# Fitting a nanobody to a DUF2249 protein

The surface this nanobody covers on its target, a DUF2249 domain-containing protein, is built mainly from two helical stretches and a loop with adjacent prolines. It offers leucines and a phenylalanine to pack against, with charged side chains alongside.

Target sequence, which may be one domain of the protein: MASHRSVVDRTDAPTDRQRTVLDVRSLGPPEPLQRTLETLAELPDEDVLVQRNDRAPQFLYPKLEDRGYVYETVETDDEVVTVVWRA

Starting nanobody: DVQLVESGGGLVQPGGSLRLSCAASGFTSSDNAMGWFRQAPGKEREFIGAIILKGGKTFYAVSVKGRFTISRDNSKNTLYLQMNSLRPEDTAVYYCAALIFRDRTFSLTIYWGQGTLVTVSS

Structure prediction before any mutation:
């Protein structure tokens, strides 16, 4: 059982919203970015995206900021989780 | 139209250096990125590195870090790949890529050049 759910609880992300989990750990550049942007484009404003990655998604952050998203990245021993939501 | 034209490929000895150029046109937004990929015979296309046009931050694959350097001449809209300490394993077709962020659709479109062959051999 993946522990990414407990990782999300370590962020300021709202806990009462639906979560969409996107696992990009098996994808090579630039597919993690492409898939993440596509997912966000379809994500309802009230929902939370949980991206599971093998590295911090540094190209994503400016795009999130430009669109007014809030995000936090948490690194664990096994993965890098980025949680994205609207305040 | 986005257009990318690579140049500078050729035959080089192991341990040698080569500089690739990519002349780019058809996009102007600083929110985009450009990068280099390569494809060795019988292998899938491999990410080498990229530069974010705004601010110039660069990223490299582990396999080339310390040996390859990406730079850009903004006045000529030209991307460079300086390759040093070349090894036979670096033999590949090298592709320039433009990573175009489409704000309206919140998506990424990738444009590829035609590729330039680099052969590292005695």
């Amino acid at each position: 059982m993946a522990s990414h759910r407990s990782v999300v609880d370590r962020t300021d992300a709202p806990t009462d919203r639906q979560r969409t989990v996107l696992d990009v750990r098996s994808l090579g550049p630039p597919e993690p970015l492409q898939r993440t942007l596509e997912t966000l484009a379809e994500l309802p404003d009230e929902d939370v995206l949980v991206q599971r990655n093998d590295r911090a998604p540094q190209f994503l952050y400016p795009k999130l900021e430009d669109r007014g998203y809030v995000y936090e990245t948490v690194e664990t021993d096994d993965e890098v989780v980025t949680v994205v939501w609207r305040a | 139209d986005v257009q990318l034209v690579e140049s500078g490929g050729g035959l080089v000895q192991p341990g040698g250096s080569l500089r690739l150029s990519c002349a780019a046109s058809g996009f102007t937004s600083s929110d985009n990125a450009m990068g280099w990929f390569r494809q060795a015979p019988g292998k899938e296309r491999e990410f080498i590195g990229a530069i974010i046009l705004k601010g110039g931050k660069t990223f490299y694959a582990v396999s080339v870090k310390g040996r390859f350097t990406i730079s850009r001449d903004n006045s000529k809209n030209t991307l460079y790949l300086q390759m040093n300490s070349l090894r036979p394993e670096d033999t590949a077709v090298y592709y320039c890529a433009a990573l175009i962020f489409r704000d309206r659709t919140f998506s990424l479109t990738i444009y590829w050049g035609q590729g330039t062959l680099v052969t590292v051999s005695s």

Every structure and binding effect described here is computed, and none has been measured in a lab. Residues are numbered sequentially along each chain, not by an antibody scheme.

At the start, the binder's CDR3 loop lies across target L33, L37 and their neighbours, while CDR2 gathers around target F59. CDR1 reaches target K63, and framework residues F37 and F47 cover target P30 and P29. Both chains have an F59, so watch whose is meant. Each design mutates the working design, meaning the best one so far.

## 1. A33D

True or false: A33D strengthens predicted binding to the target.

Prediction: False; binding gets weaker. Binder A33, in CDR1, has no steady target contact, and with aspartate there the nanobody cannot be placed reliably. The contacts leave the cause open.

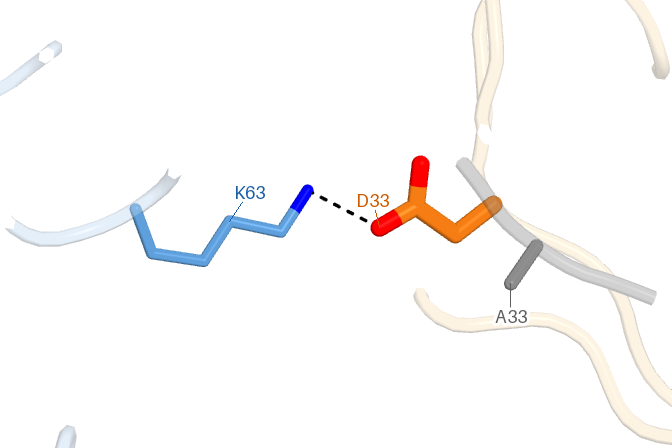
A33D near target K63, with the old side chain gray, the new one orange and target residues blue. These views use one predicted model apiece and draw its polar contacts as dashes; the text goes by what most predictions agree on, which may be fewer bonds.

## 2. F101L and F106I

Would F101L with F106I be a gain or a loss for binding?

Prediction: A large loss. In CDR3, F101 rests on target L37 and K63, and F106 spans target L37, L40, A41, K63 and R67. The mutant has no dependable pose. Smaller side chains may not fill the space of these rings, though their effects cannot be separated.

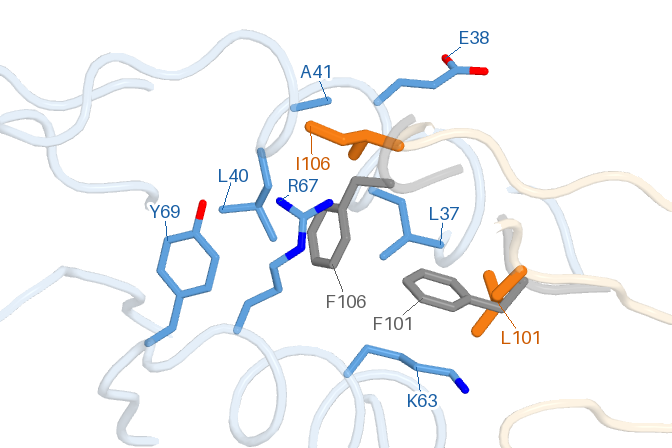
F101L and F106I laid onto the earlier pose, with target L37, L40, K63 and R67.

## 3. K54R and D103P

Would the nanobody bind better or worse after K54R and D103P?

Prediction: Neither, it should be similar. Binder position 54 makes no steady contact either way. Proline at 103 gives up a salt bridge and a backbone hydrogen bond to target R67 and only grazes it, suggesting those bonds are dispensable. Neither mutation is kept.

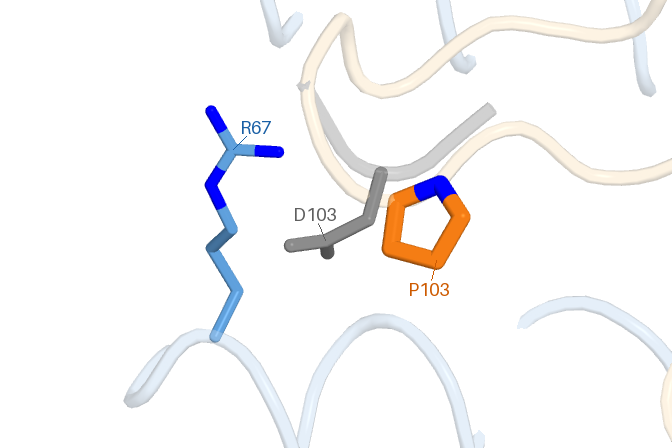
D103P beside target R67.

## 4. G55D, L99F, D103A and S107K

Relative to the working design, is the G55D, L99F, D103A, S107K variant a tighter or a looser binder?

Prediction: Much looser. Beforehand, binder G55 and L99 have no steady contacts, D103 pairs with target R67, and S107 brushes target L37. Afterwards no convincing complex emerges, and the blame cannot be assigned to one mutation.

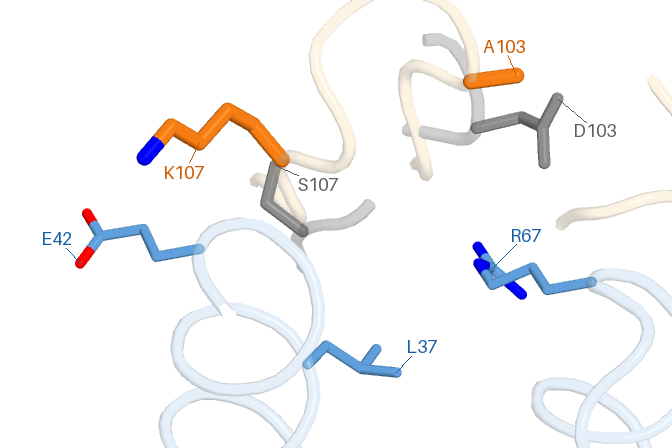
D103A and S107K with target L37, E42 and R67.

## 5. S107K

How does binding shift, if at all, with S107K alone?

Prediction: It shifts downward. A small serine at the edge of target L37 becomes a long, charged lysine, and the pose turns uncertain. Lysine probably suits this hydrophobic spot poorly, which could account for part of the previous loss.

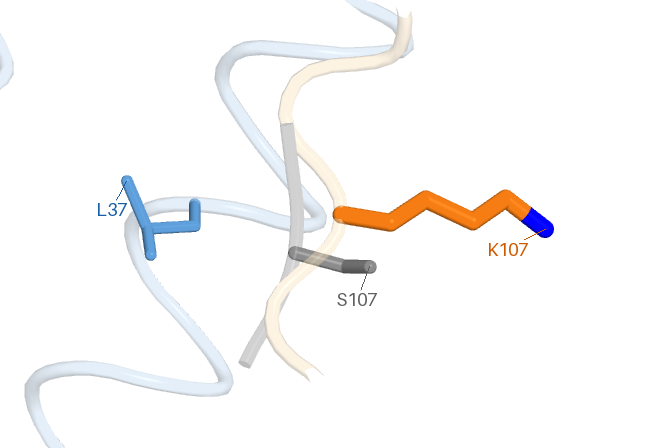
S107K next to target L37.

## 6. D103P and I110V

True or false: D103P with I110V strengthens predicted binding.

Prediction: True, binding improves. Binder P103 loses the salt bridge to target R67 but keeps the backbone hydrogen bond, and V110 still sits on target P30. Binder A33 now meets target F59, and binder F37 adds target P29.

Since D103P brings no gain in design 3, the shorter valine may be letting the surfaces settle together, though it is not tested alone. Both mutations enter the working design.

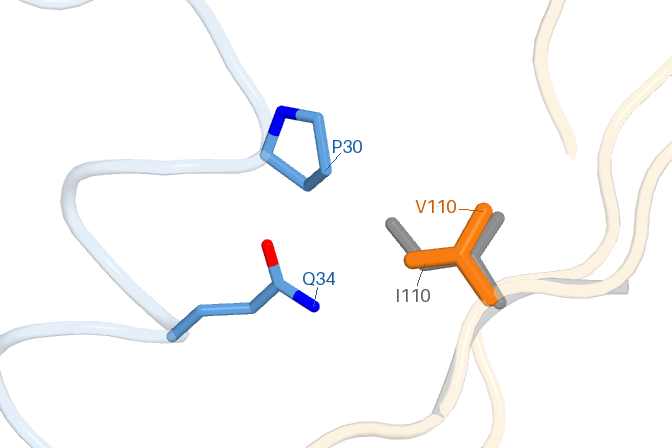
I110V with target P30 and Q34.

## 7. A33D, I52M, K54R and T58A

Would A33D, I52M, K54R and T58A together be a gain or a loss?

Prediction: A gain. Binder D33 stays against target F59 and forms a salt bridge with target K63. Flexible M52 keeps target F59 and reaches P62 too. Binder positions 54 and 58 remain without steady contacts. Elsewhere, binder D31 no longer sits near the like charge of target D66, while P103 loses its hydrogen bond to target R67.

A33D is unfavourable alone in design 1, so its effect seems to depend on its surroundings. All four mutations carry forward and share the credit.

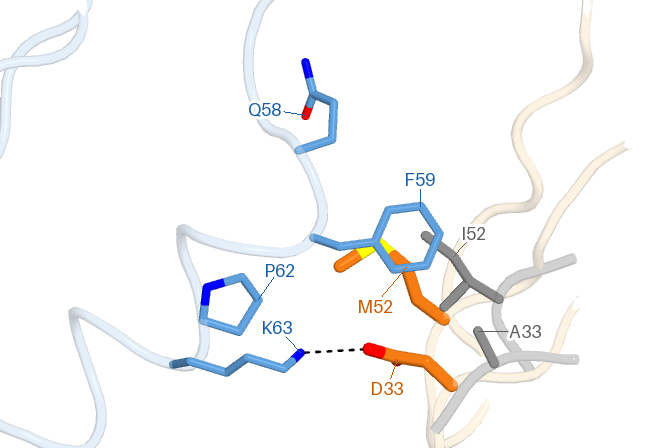
I52M and A33D with target Q58, F59, P62 and K63.

## 8. A50V

Would the nanobody bind better or worse after A50V?

Prediction: Far worse. This CDR2 position touches target F59 as either alanine or valine, but binder D33 loses its contact with that ring. The likely problem is crowding, with branched valine too bulky for the space.

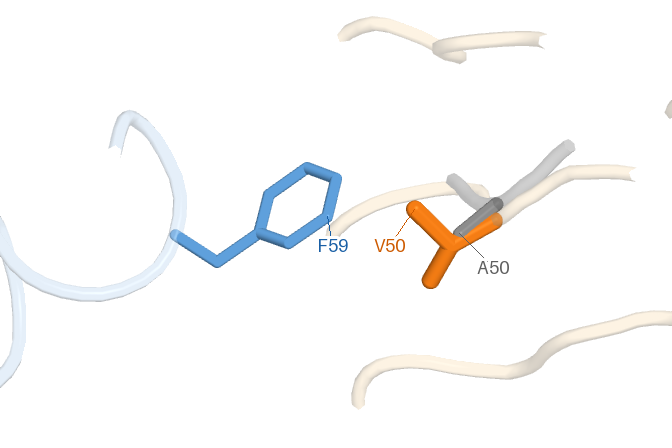
A50V against target F59.

## 9. M52I, F59I, F101Q and V110S

Is the M52I, F59I, F101Q, V110S variant tighter or looser than the working design?

Prediction: Far looser. Binder M52 and F59 cover the patch around target F59, F101 covers target L37 and K63, and V110 covers target P30. The mutant finds no reliable placement, plausibly because hydrophobic packing is disturbed across the whole site.

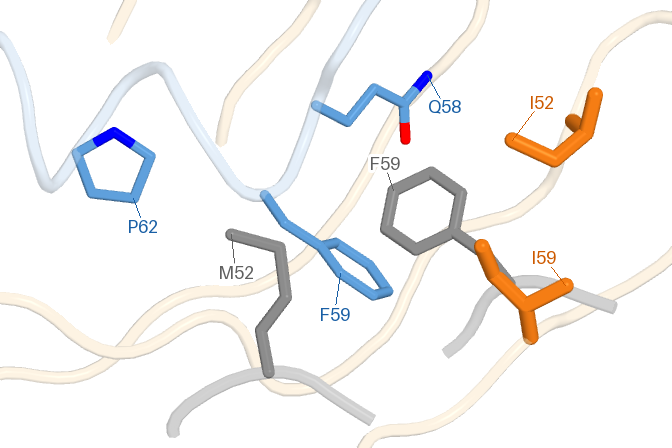
Binder F59I and M52I with target Q58, F59 and P62.

## 10. L99I and V110I

How does binding shift with L99I and V110I?

Prediction: It shifts downward. Both CDR3 residues lean on target P30 beforehand. I110 still does, but I99 lets go, and binder L108 loses its backbone hydrogen bond to target Q34. These swaps preserve hydrophobicity, so shape appears to matter here.

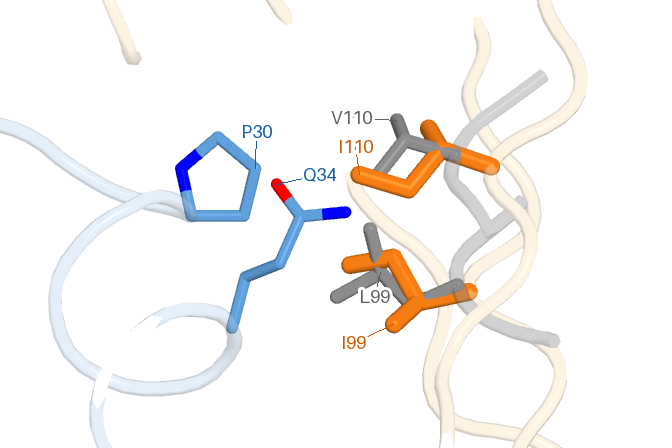
L99I and V110I with target P30 and Q34.

## 11. D33I, I51M, T105Q and V110W

True or false: combining D33I, I51M, T105Q and V110W strengthens predicted binding.

Prediction: False; binding gets much weaker. Isoleucine cannot replace binder D33's salt bridge to target K63, and tryptophan may be too large beside target P30. Binder I51 and T105 only skim the target beforehand. With no trustworthy pose for the mutant, these explanations remain tentative.

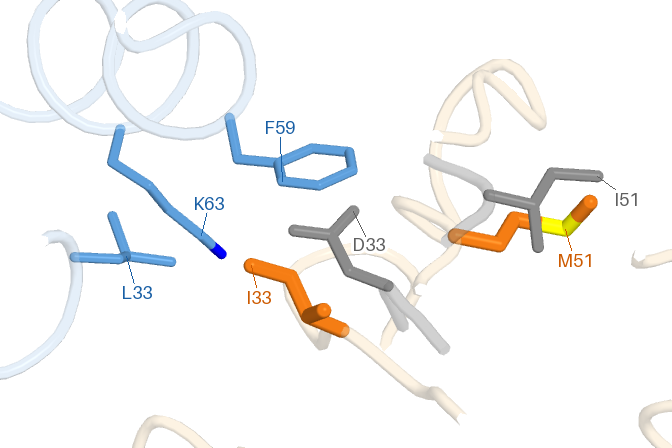
D33I and I51M with target L33, F59 and K63.

## 12. M52N

Would M52N be a gain or a loss for binding?

Prediction: A loss. The shorter, polar asparagine keeps target F59 but no longer reaches P62. Binder R54 gains a salt bridge to target D66, and P103 regains its hydrogen bond to target R67, but these apparently do not make up for methionine's hydrophobic packing.

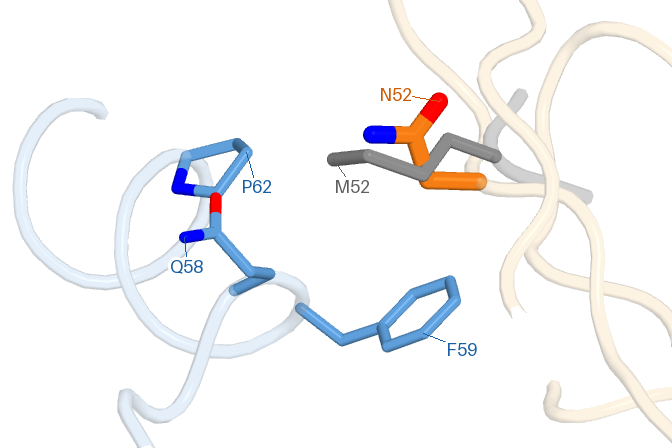
M52N with target Q58, F59 and P62.

## 13. D33G

Would the nanobody bind better or worse after D33G?

Prediction: Neither, it should be similar. Glycine gives up target F59 and the K63 salt bridge, and binder F59 leaves target Q58. Backbone hydrogen bonds from binder D31 to target K63 and from P103 to target R67 may compensate, although D31 is again near the negative target D66. The working design keeps D33.

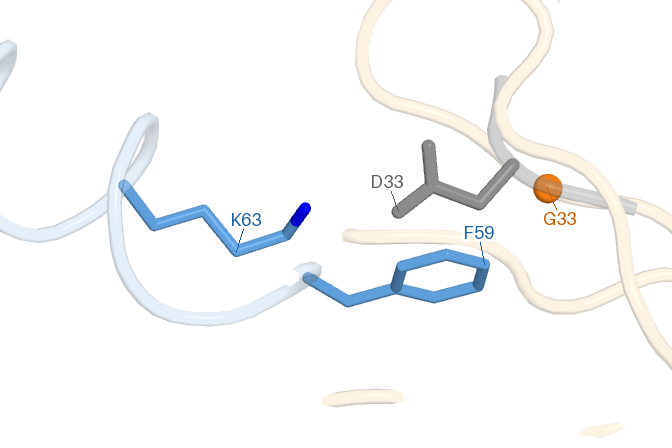
D33G with target F59 and K63.

## 14. G55D

Relative to the working design, is the G55D variant a tighter or a looser binder?

Prediction: Tighter. Neither residue at this CDR2 position makes a steady target contact, so the effect is presumably indirect, perhaps through loop shape. Binder D31 gains a salt bridge to target R67, R54 settles against target P62, and F106 trades target K63 for L64. G55D, also present in design 4, now joins the working design.

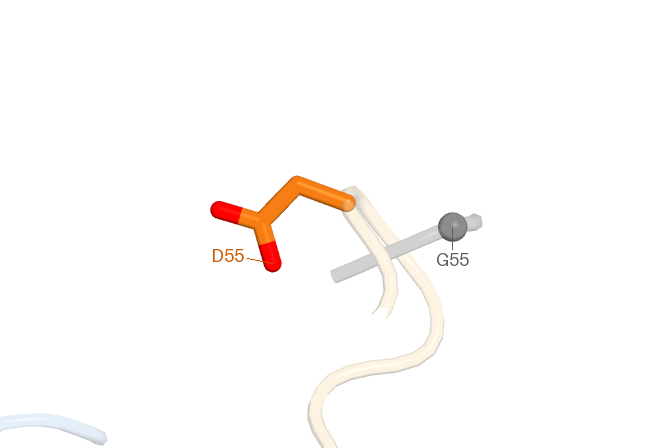
G55D, with no target residue close enough to draw.

## 15. D33S

How does binding shift, if at all, with D33S?

Prediction: It shifts downward. Serine still touches target F59 but loses the salt bridge to target K63. Binder D31, F59 and F106 also lose target R67, Q58 and L64 respectively, despite new contacts from binder F59 to target P29 and P103 to target R67.

Glycine is tolerated here in design 13, so charge alone is an incomplete explanation. Aspartate may matter more in the arrangement that follows G55D.

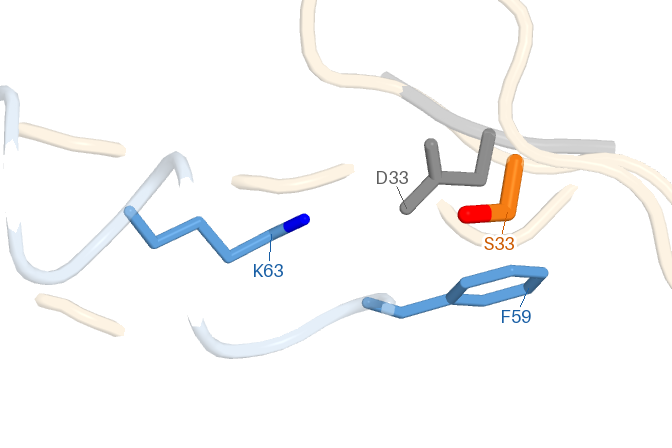
D33S with target F59 and K63.

## 16. M52L, P103S, T105S and V110I

True or false: M52L, P103S, T105S and V110I together strengthen predicted binding.

Prediction: False; binding gets much weaker. Locally, little looks amiss: binder L52 meets target F59 and P62, I110 keeps target P30, and S105 hydrogen-bonds through the backbone to target R67 as position 103 releases it.

Farther away, binder L99 gains target F59, but binder F59 loses that ring, D31 loses target R67 and F106 loses target L64. This wider rearrangement may explain the drop.

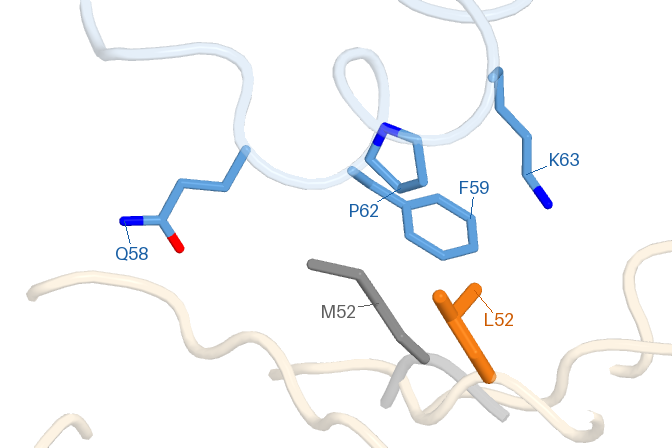
M52L with target Q58, F59, P62 and K63.

## 17. F59I

Would the binder mutation F59I be a gain or a loss?

Prediction: A loss. The binder's ring covers target Q58 and F59, whereas isoleucine reaches only F59. Binder D31 loses its salt bridge to target R67, though F106 regains target K63. A broad aromatic face seems to fit this helix better.

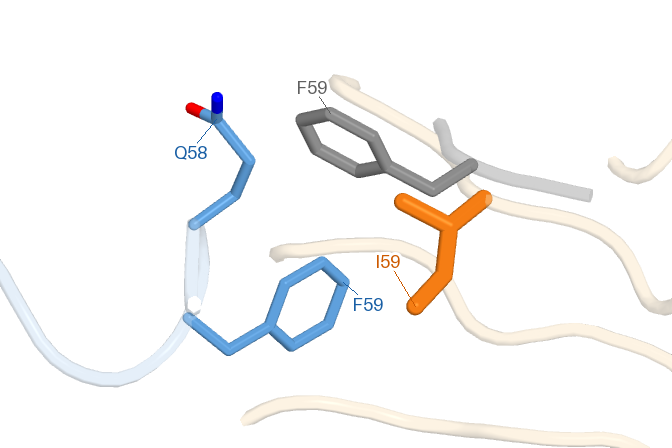
Binder F59I with target Q58 and F59.

## 18. D31G, A50I, F101Y and F106L

Would the nanobody bind better or worse after D31G, A50I, F101Y and F106L?

Prediction: Far worse. Binder G31 loses the salt bridge to target R67, and Y101 exchanges target R67 for L33. L106 keeps target L40, A41, R67 and Y69 but drops L37 and L64. I50 still touches target F59 and may crowd it, as valine seems to. Any of these could contribute.

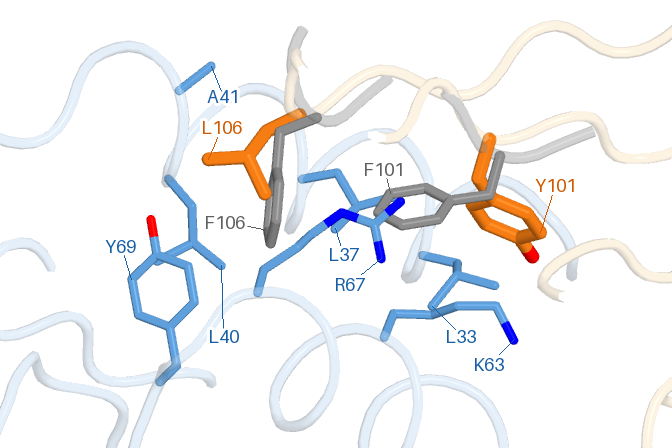
F106L and F101Y with target L33, L37, L40, A41, K63, R67 and Y69.

## 19. R54L, F59T, F101Y and T105Y

Is the R54L, F59T, F101Y, T105Y variant tighter or looser than the working design?

Prediction: Much looser. Beforehand, binder R54 lies on target P62 and pairs with target D66, binder F59 and F101 supply aromatic packing, and T105 just reaches target A41. Removing a charge and a ring while adding bulk elsewhere is plausibly costly, but the new pose is too uncertain to say which matters.

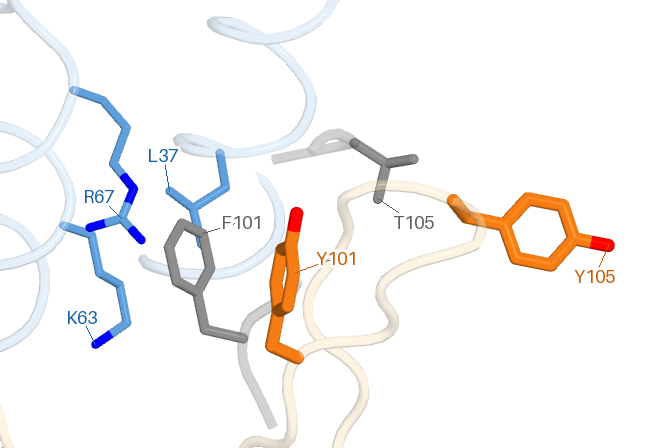
F101Y and T105Y laid onto the earlier pose, with target L37, K63 and R67.

## What this target wants

The best overall is design 14, predicted to bind far better than the start, with moderate confidence in its modelled interface. It carries A33D, I52M, K54R, G55D, T58A, D103P and I110V.

Final sequence: DVQLVESGGGLVQPGGSLRLSCAASGFTSSDNDMGWFRQAPGKEREFIGAIMLRDGKAFYAVSVKGRFTISRDNSKNTLYLQMNSLRPEDTAVYYCAALIFRPRTFSLTVYWGQGTLVTVSS

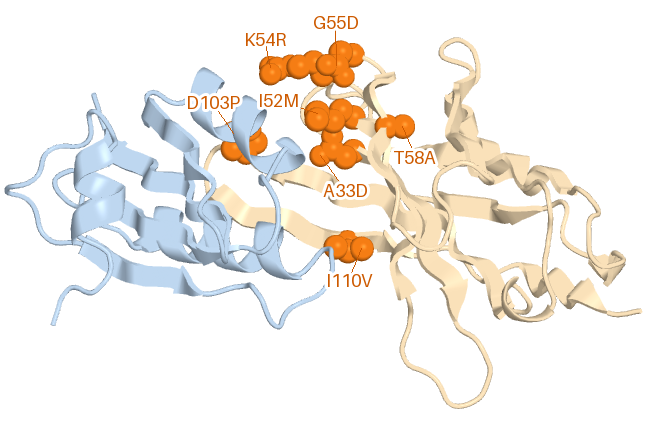
The final complex, with the target pale blue, the binder pale orange and the changed side chains as orange spheres.

The predictions favor an aromatic core on the binder: F101 and F106 over the patch between target L37 and R67, and F59 against target Q58 and F59. Only binder F59 is tested alone, but every design replacing one of these rings fares worse. Around target F59, they favor a small alanine at binder position 50 and a long hydrophobic methionine at 52.

Binder F37, F47, L99 and V110 enclose the target's prolines, while L108 lies along target L33, Q34 and L37. Complementary charges complete the modelled interface, with binder D31 facing target R67, D33 facing target K63 and R54 facing target D66. Aspartate at binder position 55 is favored in this setting without contacting the target itself.

The predictions argue against extra bulk at binder position 50, a short polar residue at 52, lysine at 107, and swapping both 99 and 110 to isoleucine. They also favor retesting a mutation once its surroundings change, since both A33D and G55D first appear in losing designs.